# Designing a minibinder against a bacterial acylneuraminate cytidylyltransferase

The starting design is a helical minibinder of 84 residues that lays its first two helices against the target, a bacterial acylneuraminate cytidylyltransferase. All structures and outcomes described here are computed, with each model judged at its interface, and none is measured.

Target sequence: MESIMMGLADCIGTKIPRIIAIIPARGGSKRLERKNIFPIWGQPLLCWSIQAARNSKYISDIWVTTEDSEIAEIAKSSGARVHNRSPELAEDHIYKMEAIRSCFEDINKSADIVVSLQANSPEITSDILDDAIKTFIENDRNELMSVGPNLMQNAAFRIMKGWYVFQKDLSTKSGVYACDIHDVHTLDDIEFIKKRNNGQSPK

Starting design: NKEEELKKLMLVAAKEFLKELKEINKAGSKAKRMLFLIKEFKEFKEFMKELEKSGEGLKESEKELEKYFKDFRKKVKEFIKKNQ

Predicted complex (target, then binder):
């Protein structure tokens, strides 16, 4: 169905932009063992990011890039597609964007907009993602980065035009989206997030 | 057969959807058209997927499509009016 729809759109001169999410989620973590599958609010940490992308009005496909078989199974069960990341790209010193570029290359750069979504930001919601995507498109940015209330980058997500995924130089068409999302690195972060959300996931 | 007839109905529906969707080019900024296109295409794909899985007869599928397109055409008209 989808490929037929895209083919017909091309035939009649209507281009429908395609937005995908890519969630890098490696199996190893030092400060909190198996961080990306550590449970919070009744499901693995990474599943909150998958859920937010799945419930988005605009994101059509969700890719989790991982070398870990348990993470791959959880991602599939949660409605994500899995990119088998080489173990070299899962090492501690590897910049997150290298994993995202590898995934996007291996799916033949088949999207117009890529949402890089962190696995360890369980407070992310589809409402935040949809408003950020709208902001990105309405202001014609090449990239949009999430920042905290103090305007410091919180790394929860990054929205990019597909070609910009491979850009390494600074752009004059960058933007930010302010949202109060806390990254999980330790058990203290889990307790902090639970406490400030009154024991329930954000909606 | 019935599976082939449903596929033919779905192809006709997809062509109609794209034709109606193209009408938004009459109004709005490029950004507003992109957001509308992305959202409505995703919703249409979900509707068509559910229609295929329902196992309903061809007549019931045609009724569901007619209802969908009535609402969709209203959305297109409202988009054009709002963004003139």
């Amino acid at each position: 169905m989808e490929s037929i729809m895209m083919g017909l759109a091309d035939c009649i001169g209507t281009k429908i932009p395609r937005i995908i999410a890519i969630i890098p989620a490696r199996g190893g973590s030092k400060r909190l063992e198996r961080k990306n599958i550590f449970p919070i609010w009744g499901q693995p940490l990474l599943c909150w990011s998958i859920q937010a992308a799945r419930n988005s009005k605009y994101i059509s496909d969700i890719w989790v890039t991982t070398e870990d078989s348990e993470i791959a199974e959880i991602a599939k069960s949660s409605g994500a597609r899995v990119h088998n990341r080489s173990p070299e790209l899962a090492e501690d010193h590897i910049y997150k964007m290298e994993a995202i570029r590898s995934c996007f290359e291996d799916i033949n750069k088949s999207a117009d907009i890529v949402v890089s979504l962190q696995a360890n930001s369980p407070e992310i919601t589809s409402d935040i993602l949809d408003d950020a995507i709208k902001t990105f498109i309405e202001n014609d940015r090449n990239e949009l980065m999430s920042v905290g209330p103090n305007l410091m980058q919180n790394a929860a997500f990054r929205i990019m035009k597909g070609w910009y995924v491979f850009q390494k130089d600074l752009s004059t068409k960058s933007g930010v989206y302010a949202c109060d999302i806390h990254d999980v690195h330790t058990l203290d972060d889990i307790e902090f997030i639970k406490k400030r959300n009154n024991g329930q996931s954000p909606k | 057969n019935k599976e082939e007839e449903l596929k033919k109905l779905m192809l006709v529906a997809a062509k109609e959807f794209l034709k109606e969707l193209k009408e938004i080019n009459k109004a709005g900024s490029k950004a507003k058209r992109m957001l509308f296109l992305i959202k409505e295409f995703k919703e249409f794909k979900e509707f068509m997927k559910e229609l295929e899985k329902s196992g309903e007869g061809l007549k019931e599928s045609e009724k569901e499509l007619e209802k969908y397109f009535k609402d969709f055409r209203k959305k297109v008209k409202e988009f054009i009016k709002k963004n003139q």

Binder helix 1 runs along the target's N-terminal helix, meeting target Met5, Leu8, Ala9 and Ile12. Helix 2 spans a wider surface, from target Glu2 across Ile16, Pro17 and Tyr58 to Ile137 and Glu138. Each round alters the reference, meaning the best design so far, and is compared with it.

1. With alanine in place of Met10 in helix 1, predicted binding is essentially unchanged. Both side chains rest against target Met1, so methionine's extra length appears to add little. The starting design remains the reference.

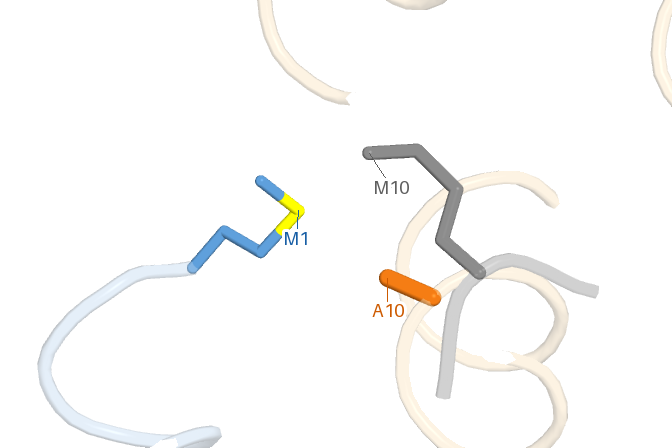
Alanine in place of Met10 beside target Met1, with the old side chain gray, the new one orange and target residues blue, as in all close-ups. These views use one predicted model apiece and draw its polar contacts as dashes; the text goes by what most predictions agree on, which may be fewer bonds.

2. Valine in place of Leu18 in helix 1 makes no appreciable difference to predicted binding, and is not kept. The shorter side chain retains target Leu8 and Ile12 but loses Ala9. Elsewhere, binder Ala14 and Phe41 lose some packing, while binder Asn25 and Leu37 gain contacts with the target loop around Thr14. These changes may offset one another.

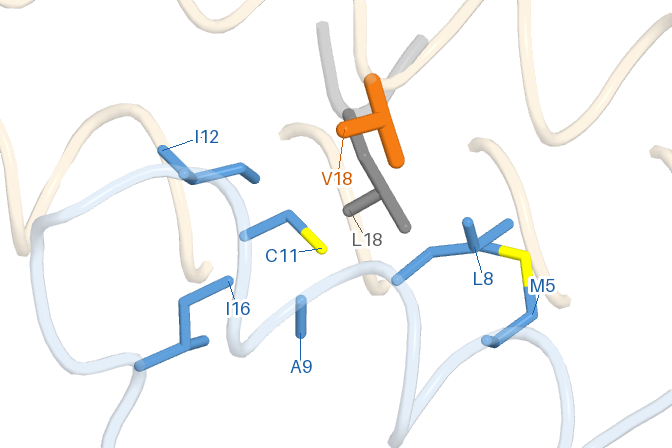
Valine in place of Leu18, with target Leu8, Ala9 and Ile12.

3. Given proline in place of Leu37 in helix 2, the design is predicted to bind far more weakly, and the mutation is discarded. Leucine only grazes target Thr14, Lys15 and Ile16, yet the variant has no reliable placement on the target. Proline lacks a backbone amide hydrogen and probably distorts the helix that carries most of the interface.

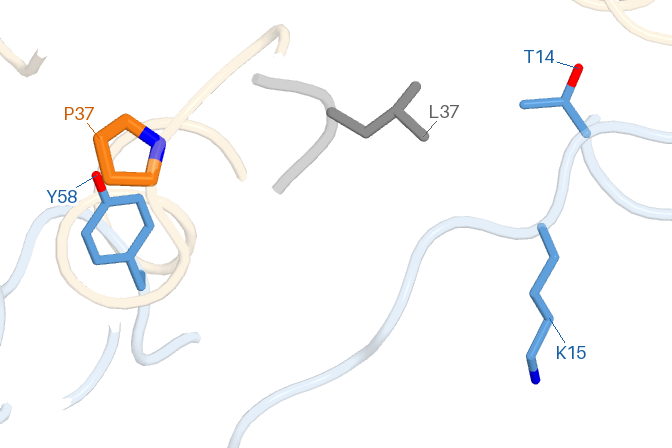
Proline in place of Leu37, overlaid on the earlier pose near target Thr14 and Lys15.

4. Asparagine in place of Leu18 leaves predicted binding about level, so the reference stands. The new side chain gives up target Leu8 and Ala9, but stays against Ile12 and forms a hydrogen bond to its backbone. Neighboring contacts rearrange too. Together with the valine result, this suggests that position 18 accepts either nonpolar packing or a suitably placed polar group.

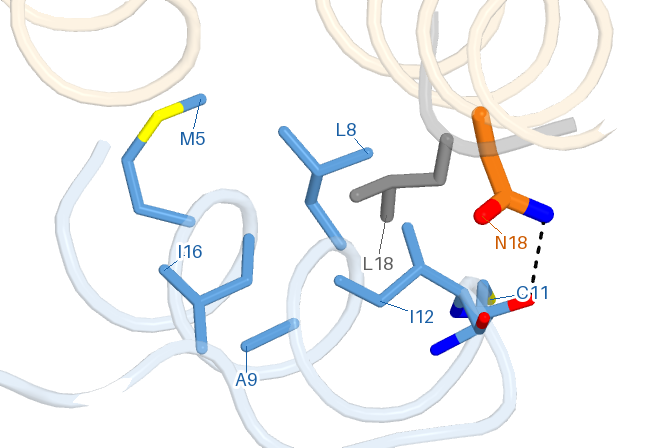
Asparagine in place of Leu18, with target Leu8, Ala9 and Ile12.

5. Arginine in place of Leu35 in helix 2 gives a design predicted to bind much more weakly, and it is set aside. Leucine nestles among target Tyr58, Lys134, Ile137 and Glu138, whereas the variant finds no dependable pose. Although two of those neighbors are charged, their side chains include nonpolar carbon, which probably suits a compact leucine better than a long, charged arginine.

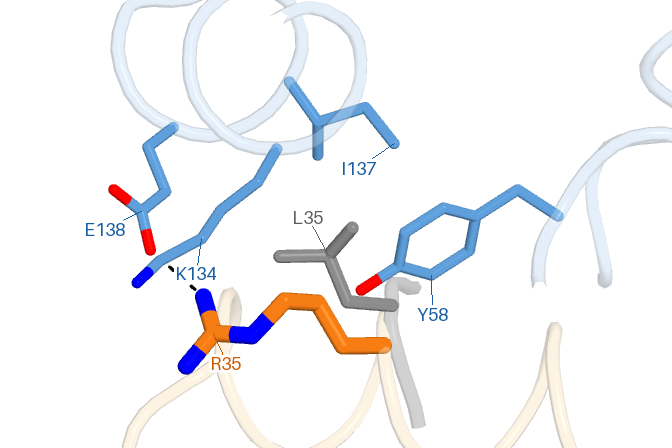
Arginine in place of Leu35, with target Tyr58, Lys134, Ile137 and Glu138.

6. Phenylalanine in place of Lys22 in helix 1 comes together with leucine in place of Lys42 in helix 2. The pair is predicted to bind more weakly and is not kept. The lysines donate hydrogen bonds to the target backbone, at Ile12 and Ser56 respectively. Their replacements offer only packing, Phe22 against target Ile12 and Thr14, and Leu42 against target Tyr58 and Ser60. The lost hydrogen bonds are a plausible cause, though neither mutation is tested alone.

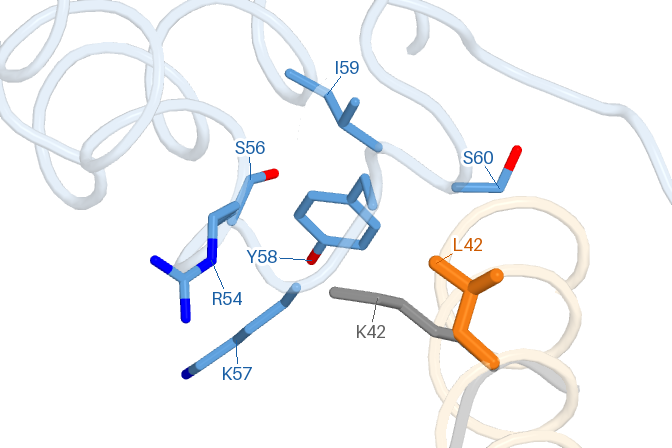
Leucine in place of Lys42, with target Ser56, Tyr58, Ile59 and Ser60.

7. Predicted binding holds steady with threonine in place of Lys15 in binder helix 1. Lysine lies against target Leu8, while the shorter threonine merely brushes Leu8 and Ile12. That packing seems dispensable, and the reference is unchanged.

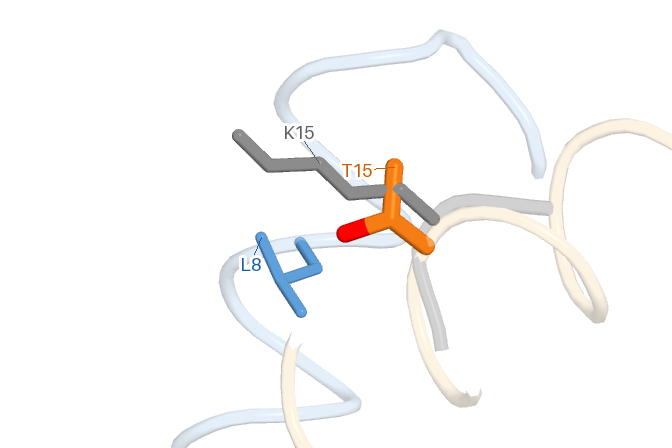
Threonine in place of binder Lys15, beside target Leu8.

8. With tyrosine in place of Phe41 in helix 2, the design is predicted to bind about as tightly as before. Either ring sits against target Met5, Met6 and Ile16, so the hydroxyl seems to be accommodated without benefit. Binder Lys42 also picks up target Tyr58. Phenylalanine stays.

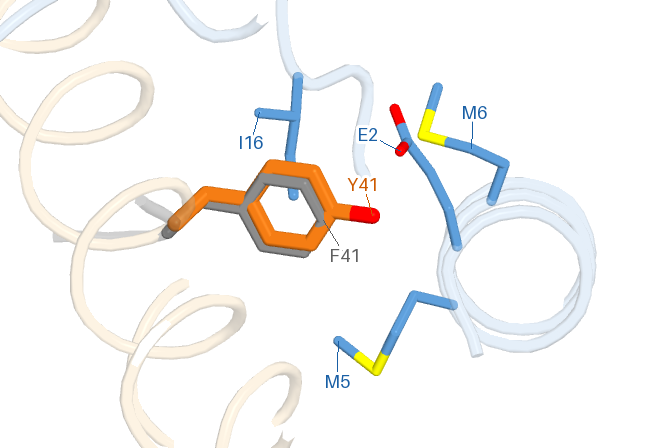
Tyrosine in place of Phe41, with target Met5, Met6 and Ile16.

9. Phenylalanine in place of Met34 in helix 2 yields a design predicted to bind more weakly, and is dropped. The ring keeps methionine's contacts with target Pro17 and Ile137 and adds Ile113, while binder Lys42 gains a hydrogen bond to the backbone of target Ile59. These gains do not explain the decline; a bulky, rigid ring may simply fit less well.

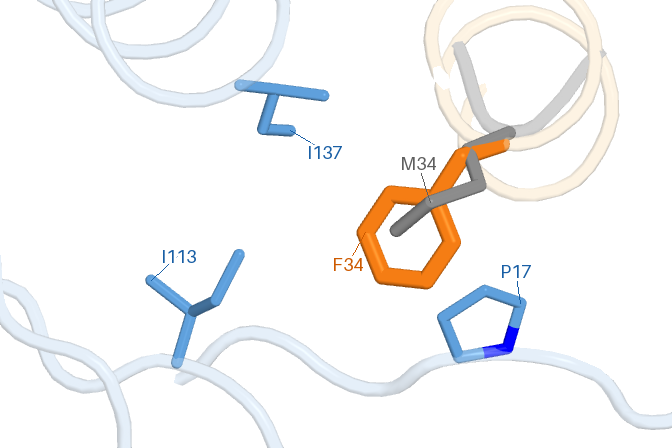
Phenylalanine in place of Met34, with target Pro17, Ile113 and Ile137.

10. Helix 2 receives aspartate in place of Leu35 and phenylalanine in place of Ile38. This variant is predicted to bind far more weakly and is discarded. No trustworthy pose remains. Aspartate would bring a negative charge near target Glu138, and phenylalanine might crowd the patch of target Pro17, Ile19 and Tyr58 that isoleucine covers. Either or both could be responsible.

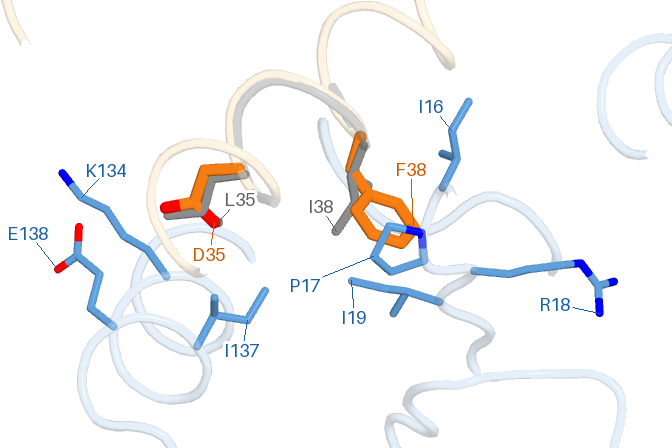
Aspartate in place of Leu35 and phenylalanine in place of Ile38, overlaid on the earlier pose with target Pro17, Ile19, Ile137 and Glu138.

11. With asparagine in place of Ala14 in helix 1 and arginine in place of Lys45 in helix 2, the binder is predicted to bind more weakly. The pose shifts: position 14 moves from target Met5 to Ile4, and helix 1 loses contacts with target Met1, Leu8 and Ala9. Arginine preserves the positive charge but not lysine's salt bridge to target Glu2, and finds no steady partner. The effects of the two mutations cannot be separated, and neither is kept.

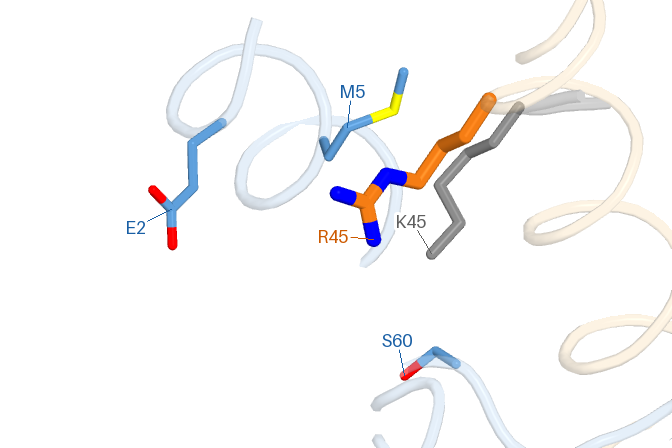
Arginine in place of Lys45, with target Glu2, Met5 and Ser60.

12. Aspartate in place of Met34 gives a design predicted to bind more tightly, which becomes the reference. Aspartate stays against target Pro17 but loses Ile137, and binder Met10 parts from target Met1. Such losses do not account for the gain. Since phenylalanine fares worse than methionine here and aspartate better, the position may prefer a smaller or more polar side chain.

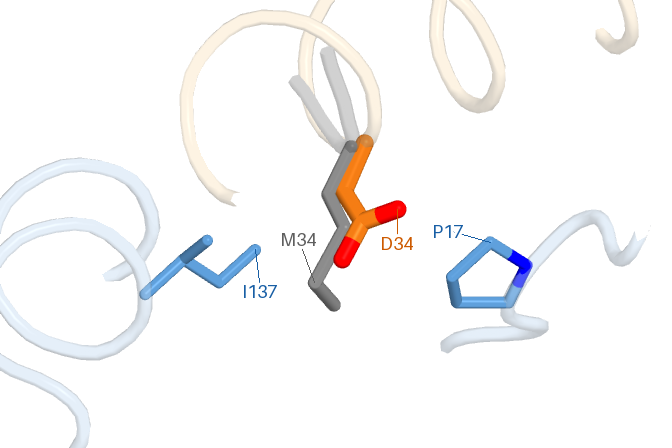
Aspartate in place of Met34, with target Pro17 and Ile137.

13. Lysine in place of Leu37 produces a design predicted to bind much more weakly, and is not adopted. In the Asp34 reference, leucine leans on target Ile16; with lysine, the binder has no reliable pose. The contacts leave the cause unresolved.

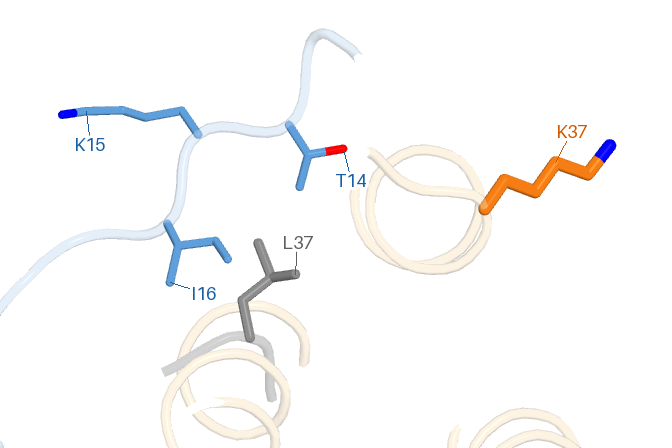
Lysine in place of Leu37, overlaid on the earlier pose with target Thr14, Lys15 and Ile16.

14. Glutamate in place of Lys67 in helix 3 has no notable effect on predicted binding. Neither residue makes steady contact with the target, which probably explains why the charge reversal matters so little. Binder Met10 regains target Met1, but the reference stays as it is.

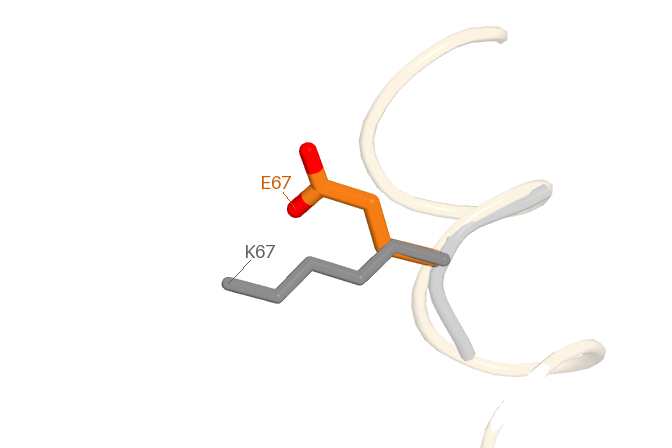
Glutamate in place of Lys67, with no target residue close enough to draw.

15. Lysine in place of Leu37 now comes with valine in place of Glu40, also in helix 2. The pair is predicted to bind more tightly, and both mutations are kept. Lys37 lies against target Ile16 and forms a hydrogen bond to the backbone of target Lys15. Helix 1 engages the same loop: binder Leu21 meets target Ile16, Lys22 meets Thr14, and Asn25 bonds to the backbone of Gly13. Some packing on target Met1 and Leu8 is lost. Position 40 has no steady target contact before or after, yet valine is the only difference from round 13. Perhaps Glu40, one helical turn away, would otherwise draw Lys37 from the target. Valine is not tested alone.

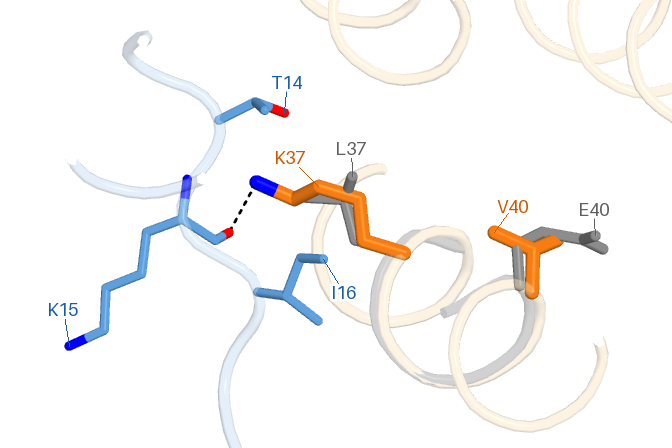
Lysine in place of Leu37 and valine in place of Glu40, with target Thr14, Lys15 and Ile16.

The best design carries Asp34, Lys37 and Val40. It is predicted to bind far more tightly than the starting design, with a confidently modelled interface.

Final design: NKEEELKKLMLVAAKEFLKELKEINKAGSKAKRDLFKIKVFKEFKEFMKELEKSGEGLKESEKELEKYFKDFRKKVKEFIKKNQ

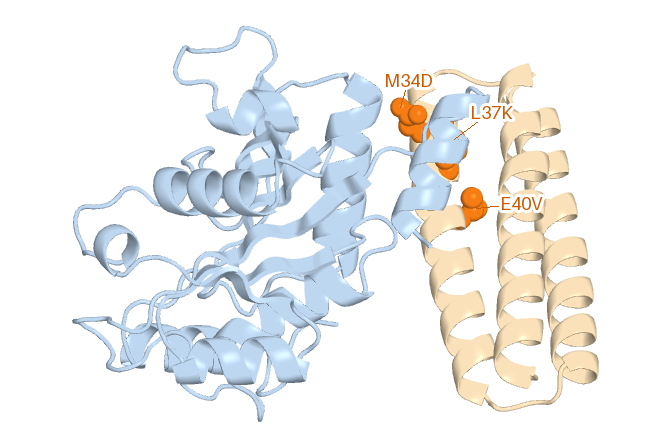
The final complex, with the target pale blue, the binder pale orange and the changed side chains as orange spheres.

Against this target, the predictions favor an unbroken helix 2 with compact nonpolar residues at binder positions 35 and 38, covering the surface around target Pro17, Tyr58 and Ile137. An aromatic ring at 41 suits target Met5, Met6 and Ile16, and aspartate is the best residue tried at 34. Lysines at 22, 37 and 42 supply hydrogen bonds to the target backbone, while Lys45 pairs with target Glu2. Binder positions 10, 15, 18 and 67 tolerate the mutations tried.

The predictions disfavor proline at 37, arginine at 35, phenylalanine at 34, and Lys37 with Glu40 still present. The pairs Phe22 with Leu42, Asp35 with Phe38, and Asn14 with Arg45 are also best avoided, though their individual shares of the harm are unknown.